The target was a bacterial ferredoxin: MSVHGMFFSGTGTTERVVRAAAGRIAERLGCGAEVFDFTPPGARQEPKCFQKDDLVVLGVPVIAGRVPNLLLKYLGTVQGSGALGVPVVLFGNRSYDDALIELRDIMESGGFRTIAGGAFVGEHSFSTTLGRGRPDADDLVQVQEFADRIAEKVQAGALASPIAVRGESPVRGYYTPRDRNGNGIDIRKVKPKTSDACVKCGWCAGVCPLGSIDGSEPSVVSGICMKCCKCIKGCPRGAKYFDDAGYLYHKEELEAMYGGRRAENEIFV

The starting nanobody, numbered sequentially along its chain, was: QLQLVESGGGLVQAGGSMRLSCAASRNIEFLIMGWHRQAPGKQRELVAKIVDDLPLYADSVKGRFTISRDNTKNTVYLQMNSLKVEDTAVYYCAAFSSDEGRLYWGQGTQVTVSS

Computed backbone of the complex, before any changes:
Amino acid sequence: MSVHGMFFSGTGTTERVVRAAAGRIAERLGCGAEVFDFTPPGARQEPKCFQKDDLVVLGVPVIAGRVPNLLLKYLGTVQGSGALGVPVVLFGNRSYDDALIELRDIMESGGFRTIAGGAFVGEHSFSTTLGRGRPDADDLVQVQEFADRIAEKVQAGALASPIAVRGESPVRGYYTPRDRNGNGIDIRKVKPKTSDACVKCGWCAGVCPLGSIDGSEPSVVSGICMKCCKCIKGCPRGAKYFDDAGYLYHKEELEAMYGGRRAENEIFV
Amino acid sequence: QLQLVESGGGLVQAGGSMRLSCAASRNIEFLIMGWHRQAPGKQRELVAKIVDDLPLYADSVKGRFTISRDNTKNTVYLQMNSLKVEDTAVYYCAAFSSDEGRLYWGQGTQVTVSS
């Protein structure tokens, strides 16, 4: 048996949880752990195939209450080959809505046998205050508990699938941002701008999960932006930002509505 | 909301061929269509799926089985050649709808390969 952590991670919160869970499961089962980071576009050029005796922790962030739409085609090509599956979603202190049950069904469609699932809080992509510091030390203890229960389930050998998780199937529609007057707004075409603090180091182009930023002229963003905020949060010069009024209002609304609470993780084993 | 009805199963001699069909109650153009099978006493396993125009197969059937679809008839096919006794199973059509985030199943059709 080999344990795999497979993830798409814009700002690293999904990666932290998946690595911690997969590593602890492997430790408990006395086997190797491997990682497959499919965040870079090059990693998504070929189908990923697993073997029957693998266990795969598959993690994605929640966007608009769902599995990210731009990943659905690639995830459809993944072949589980009867491997054990553990869907994991990361959400930014609002809700994971139906994203976990959606990812479970993606994995089942792909030939995995899902035996557990989890939804964990991470710092919201748009914000430095929503879920700030999450996953924190208490969250990582819960990830370890999740991993330990999975390892115990595997050792016991009673592996019913698919795992029962929270959510509606068919899933609800995408979460739609609203403006000050309650009208729906469309931020899908919003892209980051680049200030004169930019020194054209090219780091943001190298880390963009959609390959949308020009390496020699980082102010040129020609491809689709999923608003993961990796380029904004990680720019060494602080040169990347959004200035769209609808996007900024939506960010501020989320901070106002959800900033005053600590959302809970949910695990299903 | 989506019904899948398999047909074409039955008894066939080893080395023979058989074609399964799965009729969908609505347009399949943007669905991920697939075939799974379950042999007696075994876990259900993915046999083949088609993502847009990309067919993907289990190792055990590569080179012998071909998945295809006809969007004008809302039908997906599984052509099974060089059949072996170990291909004996109930074959299920499956469809994943990305719009609905949901996996749909057909009722299954029995394929029996005799030696």

Every structure and binding effect here came from a computational prediction, so each is a plausible guess rather than a measurement.

## Mutant 1: K49H+D52R

We began in the binder's CDR2. K49 hydrogen-bonded to the backbone of target G76 and V78 and leaned on T77, while D52 formed a salt bridge with target K73. Our model estimated that K49H+D52R greatly diminished binding, so the starting design stayed. No reliable pose emerged. Histidine may have fallen short of the backbone, and arginine probably repelled K73.

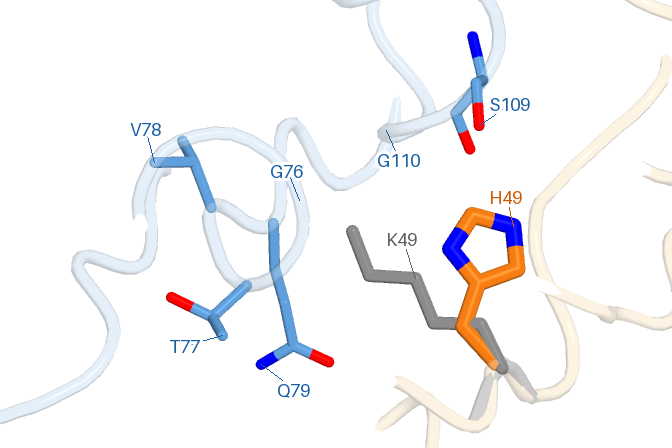
K49H overlaid on the earlier pose near target G76 to V78, with the old side chain gray, the new orange and target residues blue. The close-ups each come from a single predicted structure, whose polar contacts are dashed; the description keeps to bonds found in a majority of the models.

## Mutant 2: F96W

In CDR3, F96 rested against D105, I106 and S109 of a target helix. The F96W mutant, built from the running best, was predicted to be the weaker binder and was dropped. Its placement was uncertain, perhaps because the larger ring fitted that surface awkwardly.

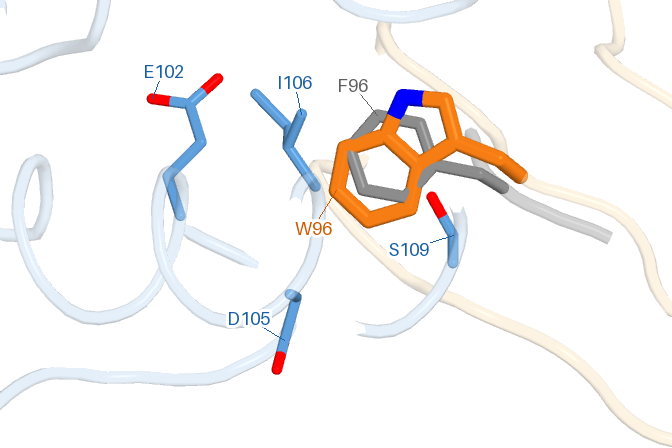
F96W beside target E102, D105, I106 and S109.

## Mutant 3: F96V

F96V put a small, branched side chain at that same helix contact. Relative to the running best, it sharply weakened the modelled association and was discarded. There was no trustworthy pose, but valine presumably could not cover the surface as a ring did.

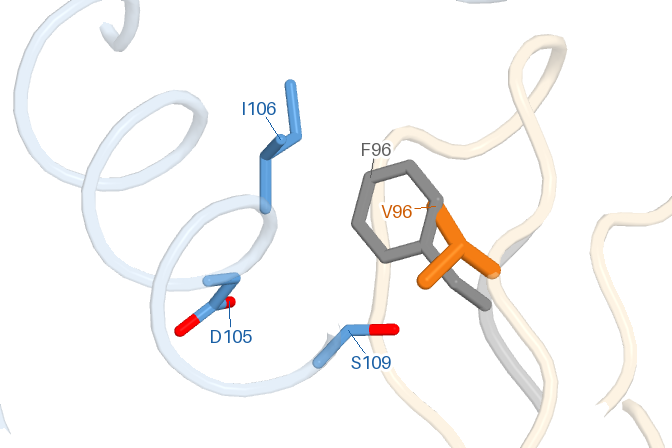
F96V beside target D105, I106 and S109.

## Mutant 4: D52G+E100R+L103I

Binder D52 paired with target K73. In CDR3, E100 touched target P170 and shared a backbone hydrogen bond with V171, while L103 lay against target D105, E108 and S109. D52G+E100R+L103I was predicted to leave the nanobody far less able to bind, and was set aside. No dependable pose remained. Glycine could not supply the salt bridge, though any of the replacements might have contributed.

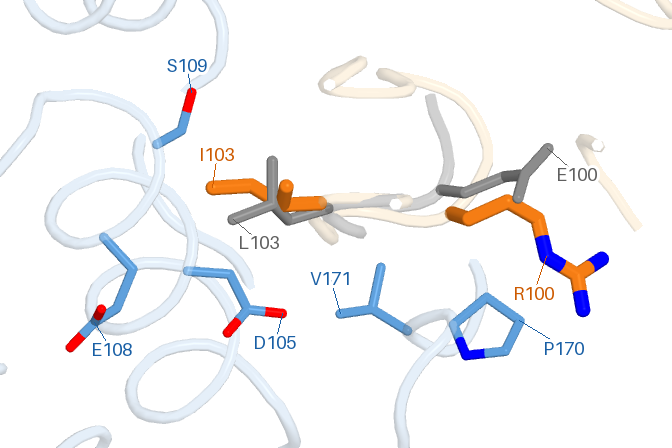
E100R and L103I overlaid on the earlier pose, near target D105, E108, S109, P170 and V171.

## Mutant 5: K49N

K49N replaced only the binder lysine that reached the backbone of target G76 and V78. The change badly hurt predicted binding, so the starting design remained the running best. The model found no convincing pose. Lysine's length and positive charge likely suited those backbone oxygens better than a short, neutral amide.

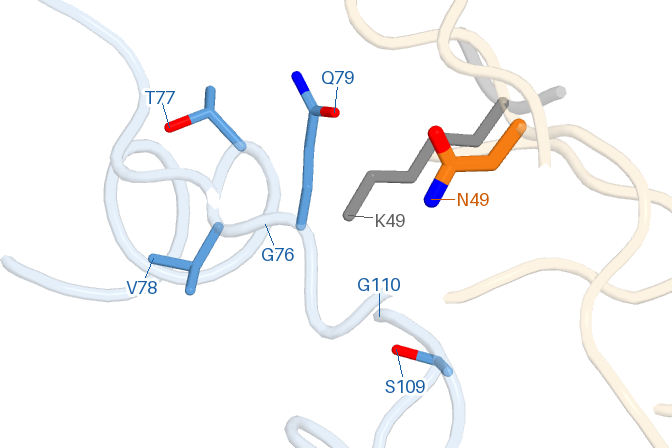
K49N near target G76 to Q79, S109 and G110.

## Mutant 6: F96Y

F96Y added a hydroxyl to the binder ring lying on target D105, I106 and S109. After this replacement, the binder showed a gain in computed affinity and became the running best. Y96 kept those contacts, and I32 in CDR1 now touched target G76. Unlike valine or tryptophan, tyrosine preserved the ring's shape, and its polar tip may have suited this acidic helix.

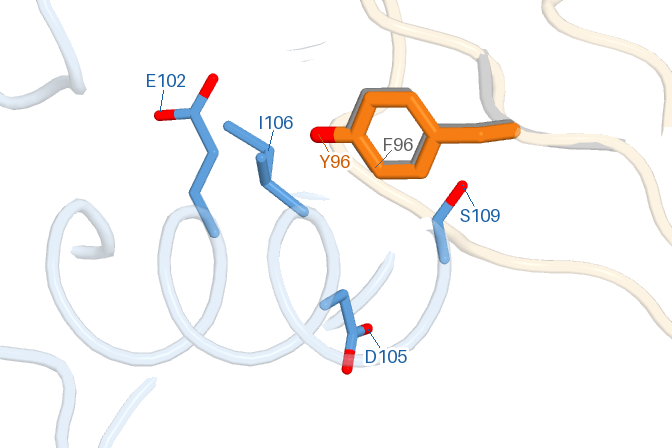
F96Y beside target E102, D105, I106 and S109.

## Mutant 7: I32Y+D52E+S98A

Binder I32 touched target G76, D52 paired with target K73, and the backbone of S98, in CDR3, bonded to target R66. Our model estimated that I32Y+D52E+S98A cut binding severely, and it was not kept.

Yet all three contacts survived, and E52 also packed against K73. Binder K49 lost target T77 and V78 while gaining a bond to the backbone of S109. These shifts did not readily explain so large a loss.

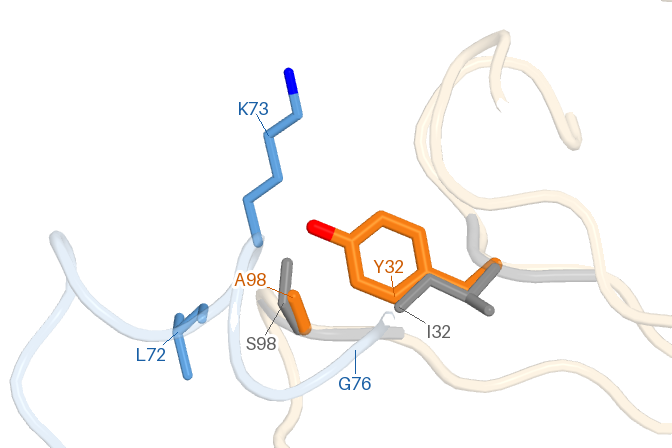
S98A and I32Y, shown with target L72, K73 and G76.

## Mutant 8: D52E+E100F+G101Y

Here the replacements fell on binder D52, the partner of target K73; E100, beside target P170 and V171; and G101, which only grazed target R66, E102, D105, S169 and V171. Built from the running best, D52E+E100F+G101Y was predicted to be much the weaker binder and went no further. Its pose was unresolved. Two added rings may have crowded CDR3 against the target.

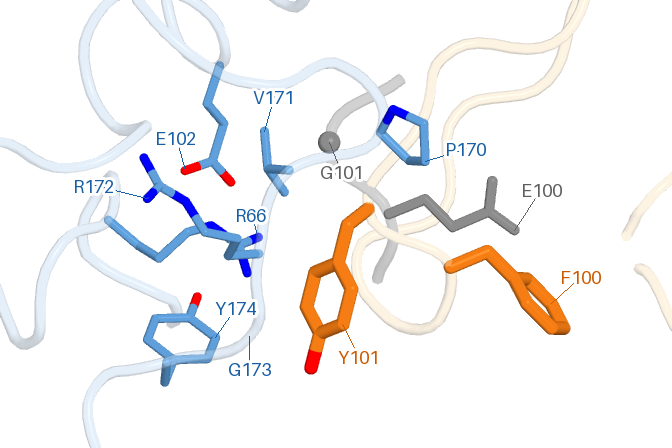
G101Y and E100F near target R66, E102 and P170 to Y174.

## Mutant 9: Y96W+G101R+R102K

Within CDR3, Y96 lay on the target helix, G101 skimmed the surface, and R102 touched target P170. Relative to the running best, Y96W+G101R+R102K greatly weakened the predicted association and was rejected. The model could not place it reliably. Tryptophan had already been unfavorable alone, and losing a small, flexible glycine may have added strain.

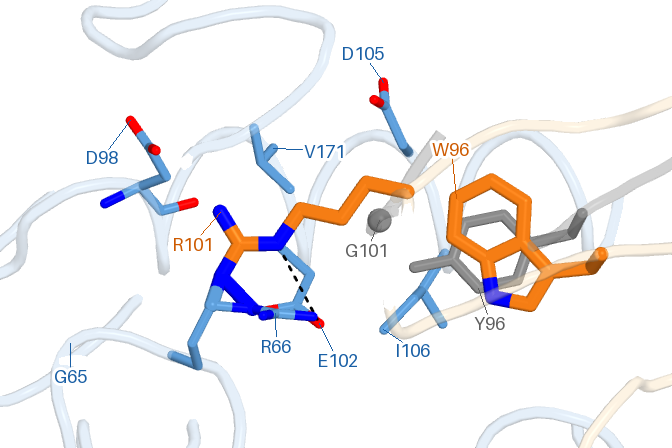
G101R and Y96W near target R66, E102, D105, I106 and V171.

## Mutant 10: V51L+Y96W+R102K

In CDR2, V51 touched target T77, while binder Y96 and R102 met the target helix and P170, respectively. V51L+Y96W+R102K was expected to leave the nanobody much less able to bind, so the F96Y design stayed. With no credible pose to inspect, tryptophan was again a suspect, although the other replacements could not be cleared.

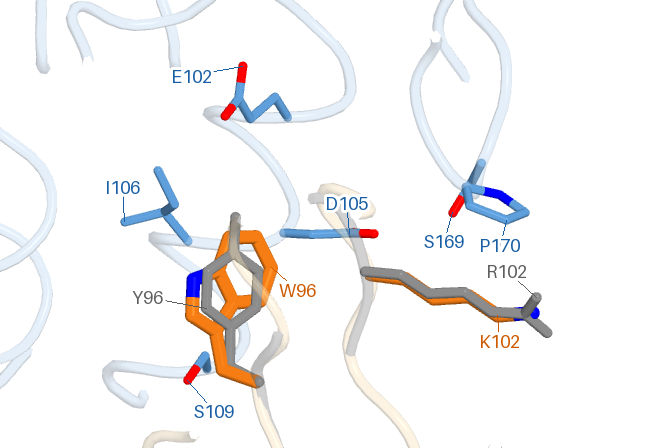
Y96W and R102K overlaid on the earlier pose, near target D105, I106, S109 and P170.

## Mutant 11: I32Y+P55L+D99E

This mutant altered all three CDRs. I32 touched target G76, P55 had no lasting contact, and the backbone of D99 bonded to target R66. The I32Y+P55L+D99E change helped predicted binding and was carried forward.

Y32 and E99 kept those contacts, and L55 still had no stable partner. Binder D52 now packed against target K73, and binder L54 against T77. K49 traded target T77 and V78 for a hydrogen bond to S109, while framework L46 lost target G111. The interface may have settled more snugly, but no single replacement could take the credit.

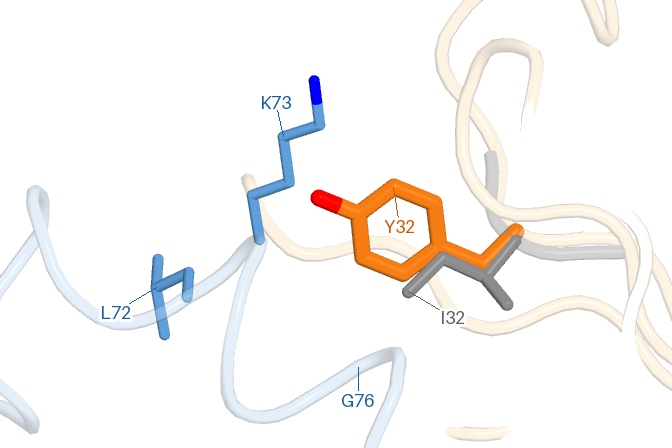
I32Y beside target L72, K73 and G76.

## Mutant 12: G101K

G101K changed only the CDR3 glycine that brushed target R66, E102 and their neighbors. After this replacement, the binder showed a large loss in computed affinity, and glycine was retained. No clear pose formed. Together with the tyrosine and arginine mutants, this suggested that the position had little room or needed glycine's backbone freedom.

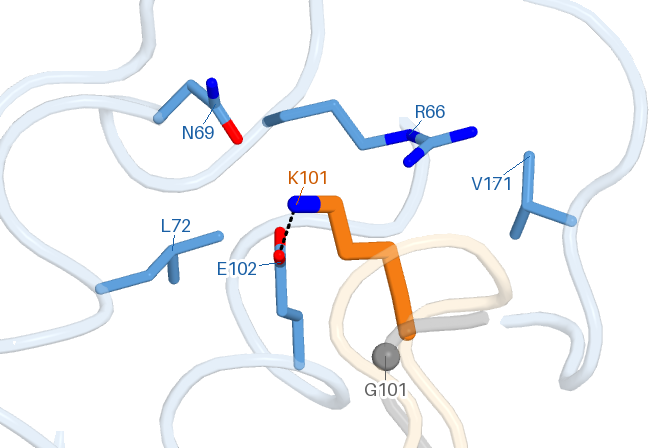
G101K among target R66, N69, L72, E102 and V171.

## Mutant 13: K49E+V51I+L103V

Binder K49 now bonded to target G76 and S109, and V51 touched target G76 and T77. L103 lay on target D105, E108 and S109, with its backbone bonded to D105. Our model estimated that K49E+V51I+L103V diminished binding drastically, and it was discarded. The pose was uncertain, but glutamate could not donate lysine's hydrogen bonds, and valine may have reached less of the helix than leucine.

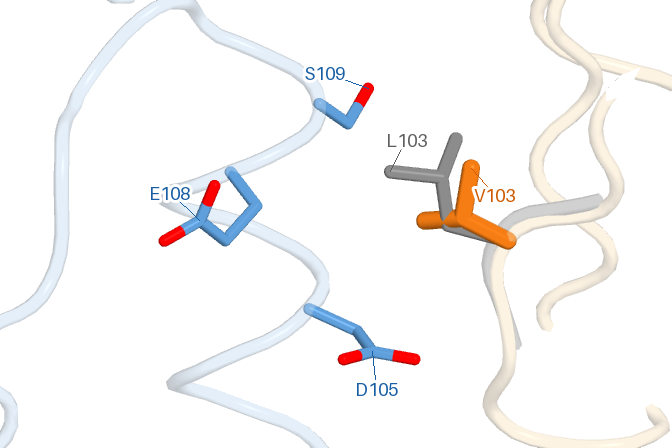
L103V overlaid on the earlier pose, beside target D105, E108 and S109.

## Mutant 14: V51I+Y96W+R102K

Binder V51 sat against target G76 and T77, Y96 against the target helix, and R102 against target P170. Made from the running best, V51I+Y96W+R102K was modelled as by far the weaker binder and was not adopted.

I51 added a contact with target K73, and K102 still met P170. However, W96 lost target S109, binder D52 stopped packing against K73, and binder L103 lost its bond to D105. The bulkier ring may have disturbed how CDR3 sat on the helix.

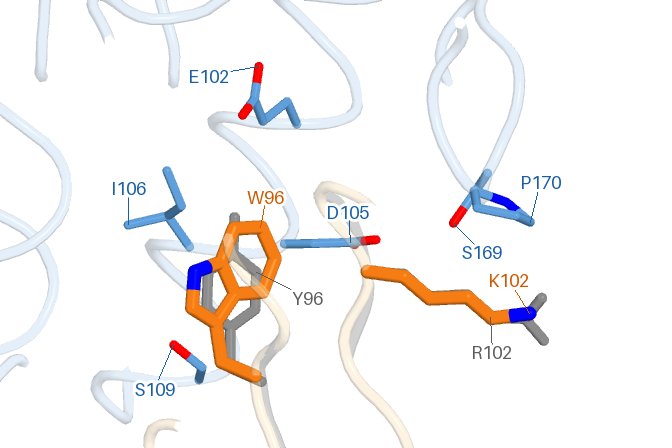
Y96W and R102K near target D105, I106, S109 and P170.

## Mutant 15: L31P+D52E

In CDR1, L31 had no persistent target contact, while binder D52 both packed and formed a salt bridge with target K73. Relative to the running best, L31P+D52E strengthened the predicted association and was kept.

P31 likewise lacked a regular partner, and E52 preserved both interactions with K73. Binder Y32 gained packing against target L72 and hydrogen bonds to the backbone of L72 and G76. Meanwhile, binder Y96 lost target D105 and S109, and E99 lost its bond to target R66. Proline may have shaped CDR1 to present Y32, or the longer glutamate may have allowed a shift; their effects were not separated.

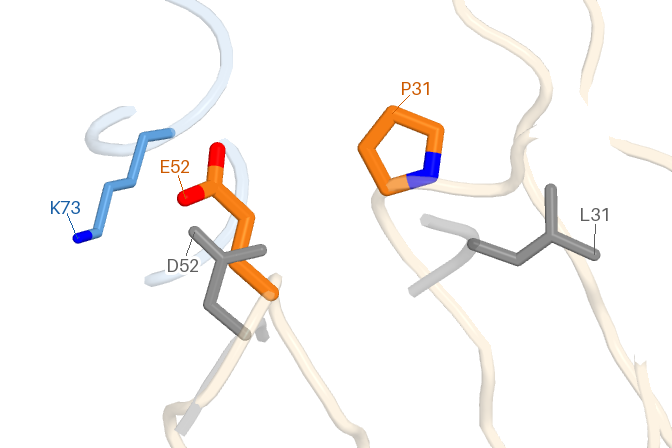
D52E and L31P, shown with target K73.

That mutant was the overall best, predicted to bind far better than the start. It carried L31P+I32Y+D52E+P55L+F96Y+D99E, and its sequence was: QLQLVESGGGLVQAGGSMRLSCAASRNIEFPYMGWHRQAPGKQRELVAKIVEDLLLYADSVKGRFTISRDNTKNTVYLQMNSLKVEDTAVYYCAAYSSEEGRLYWGQGTQVTVSS

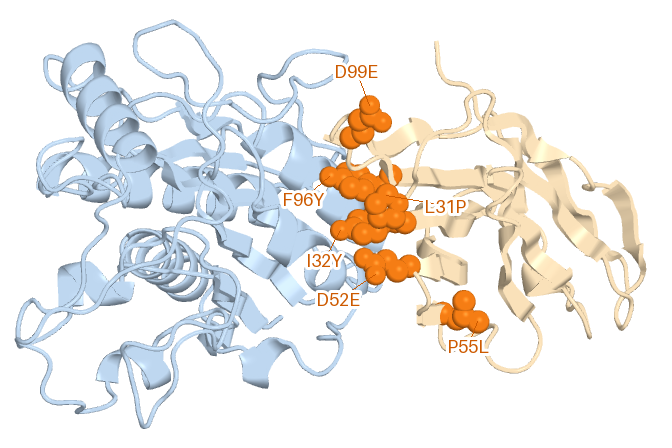
The final complex, with the target pale blue, the binder pale orange and side chains differing from the start as orange spheres.

So what did this target want? In the confidently modelled final interface, binder Y96 packed on target E102 and I106 and hydrogen-bonded to E102, while binder L103 covered D105, E108 and S109. Along the target's L72 to T77 stretch, the predictions favored a binder with tyrosine at 32 and lysine at 49 to bond to the backbone, a compact valine at 51, and an acid at 52 facing K73. They also favored glycine at 101.

The predictions argued against valine or tryptophan at binder position 96, a shorter or acidic residue at 49, and bulk at 101. S98, whose backbone bonded to target R66, also seemed worth keeping, since the two replacements that accompanied S98A both reached the final design. The evidence was firmest at 49, 96 and 101, the only positions changed alone.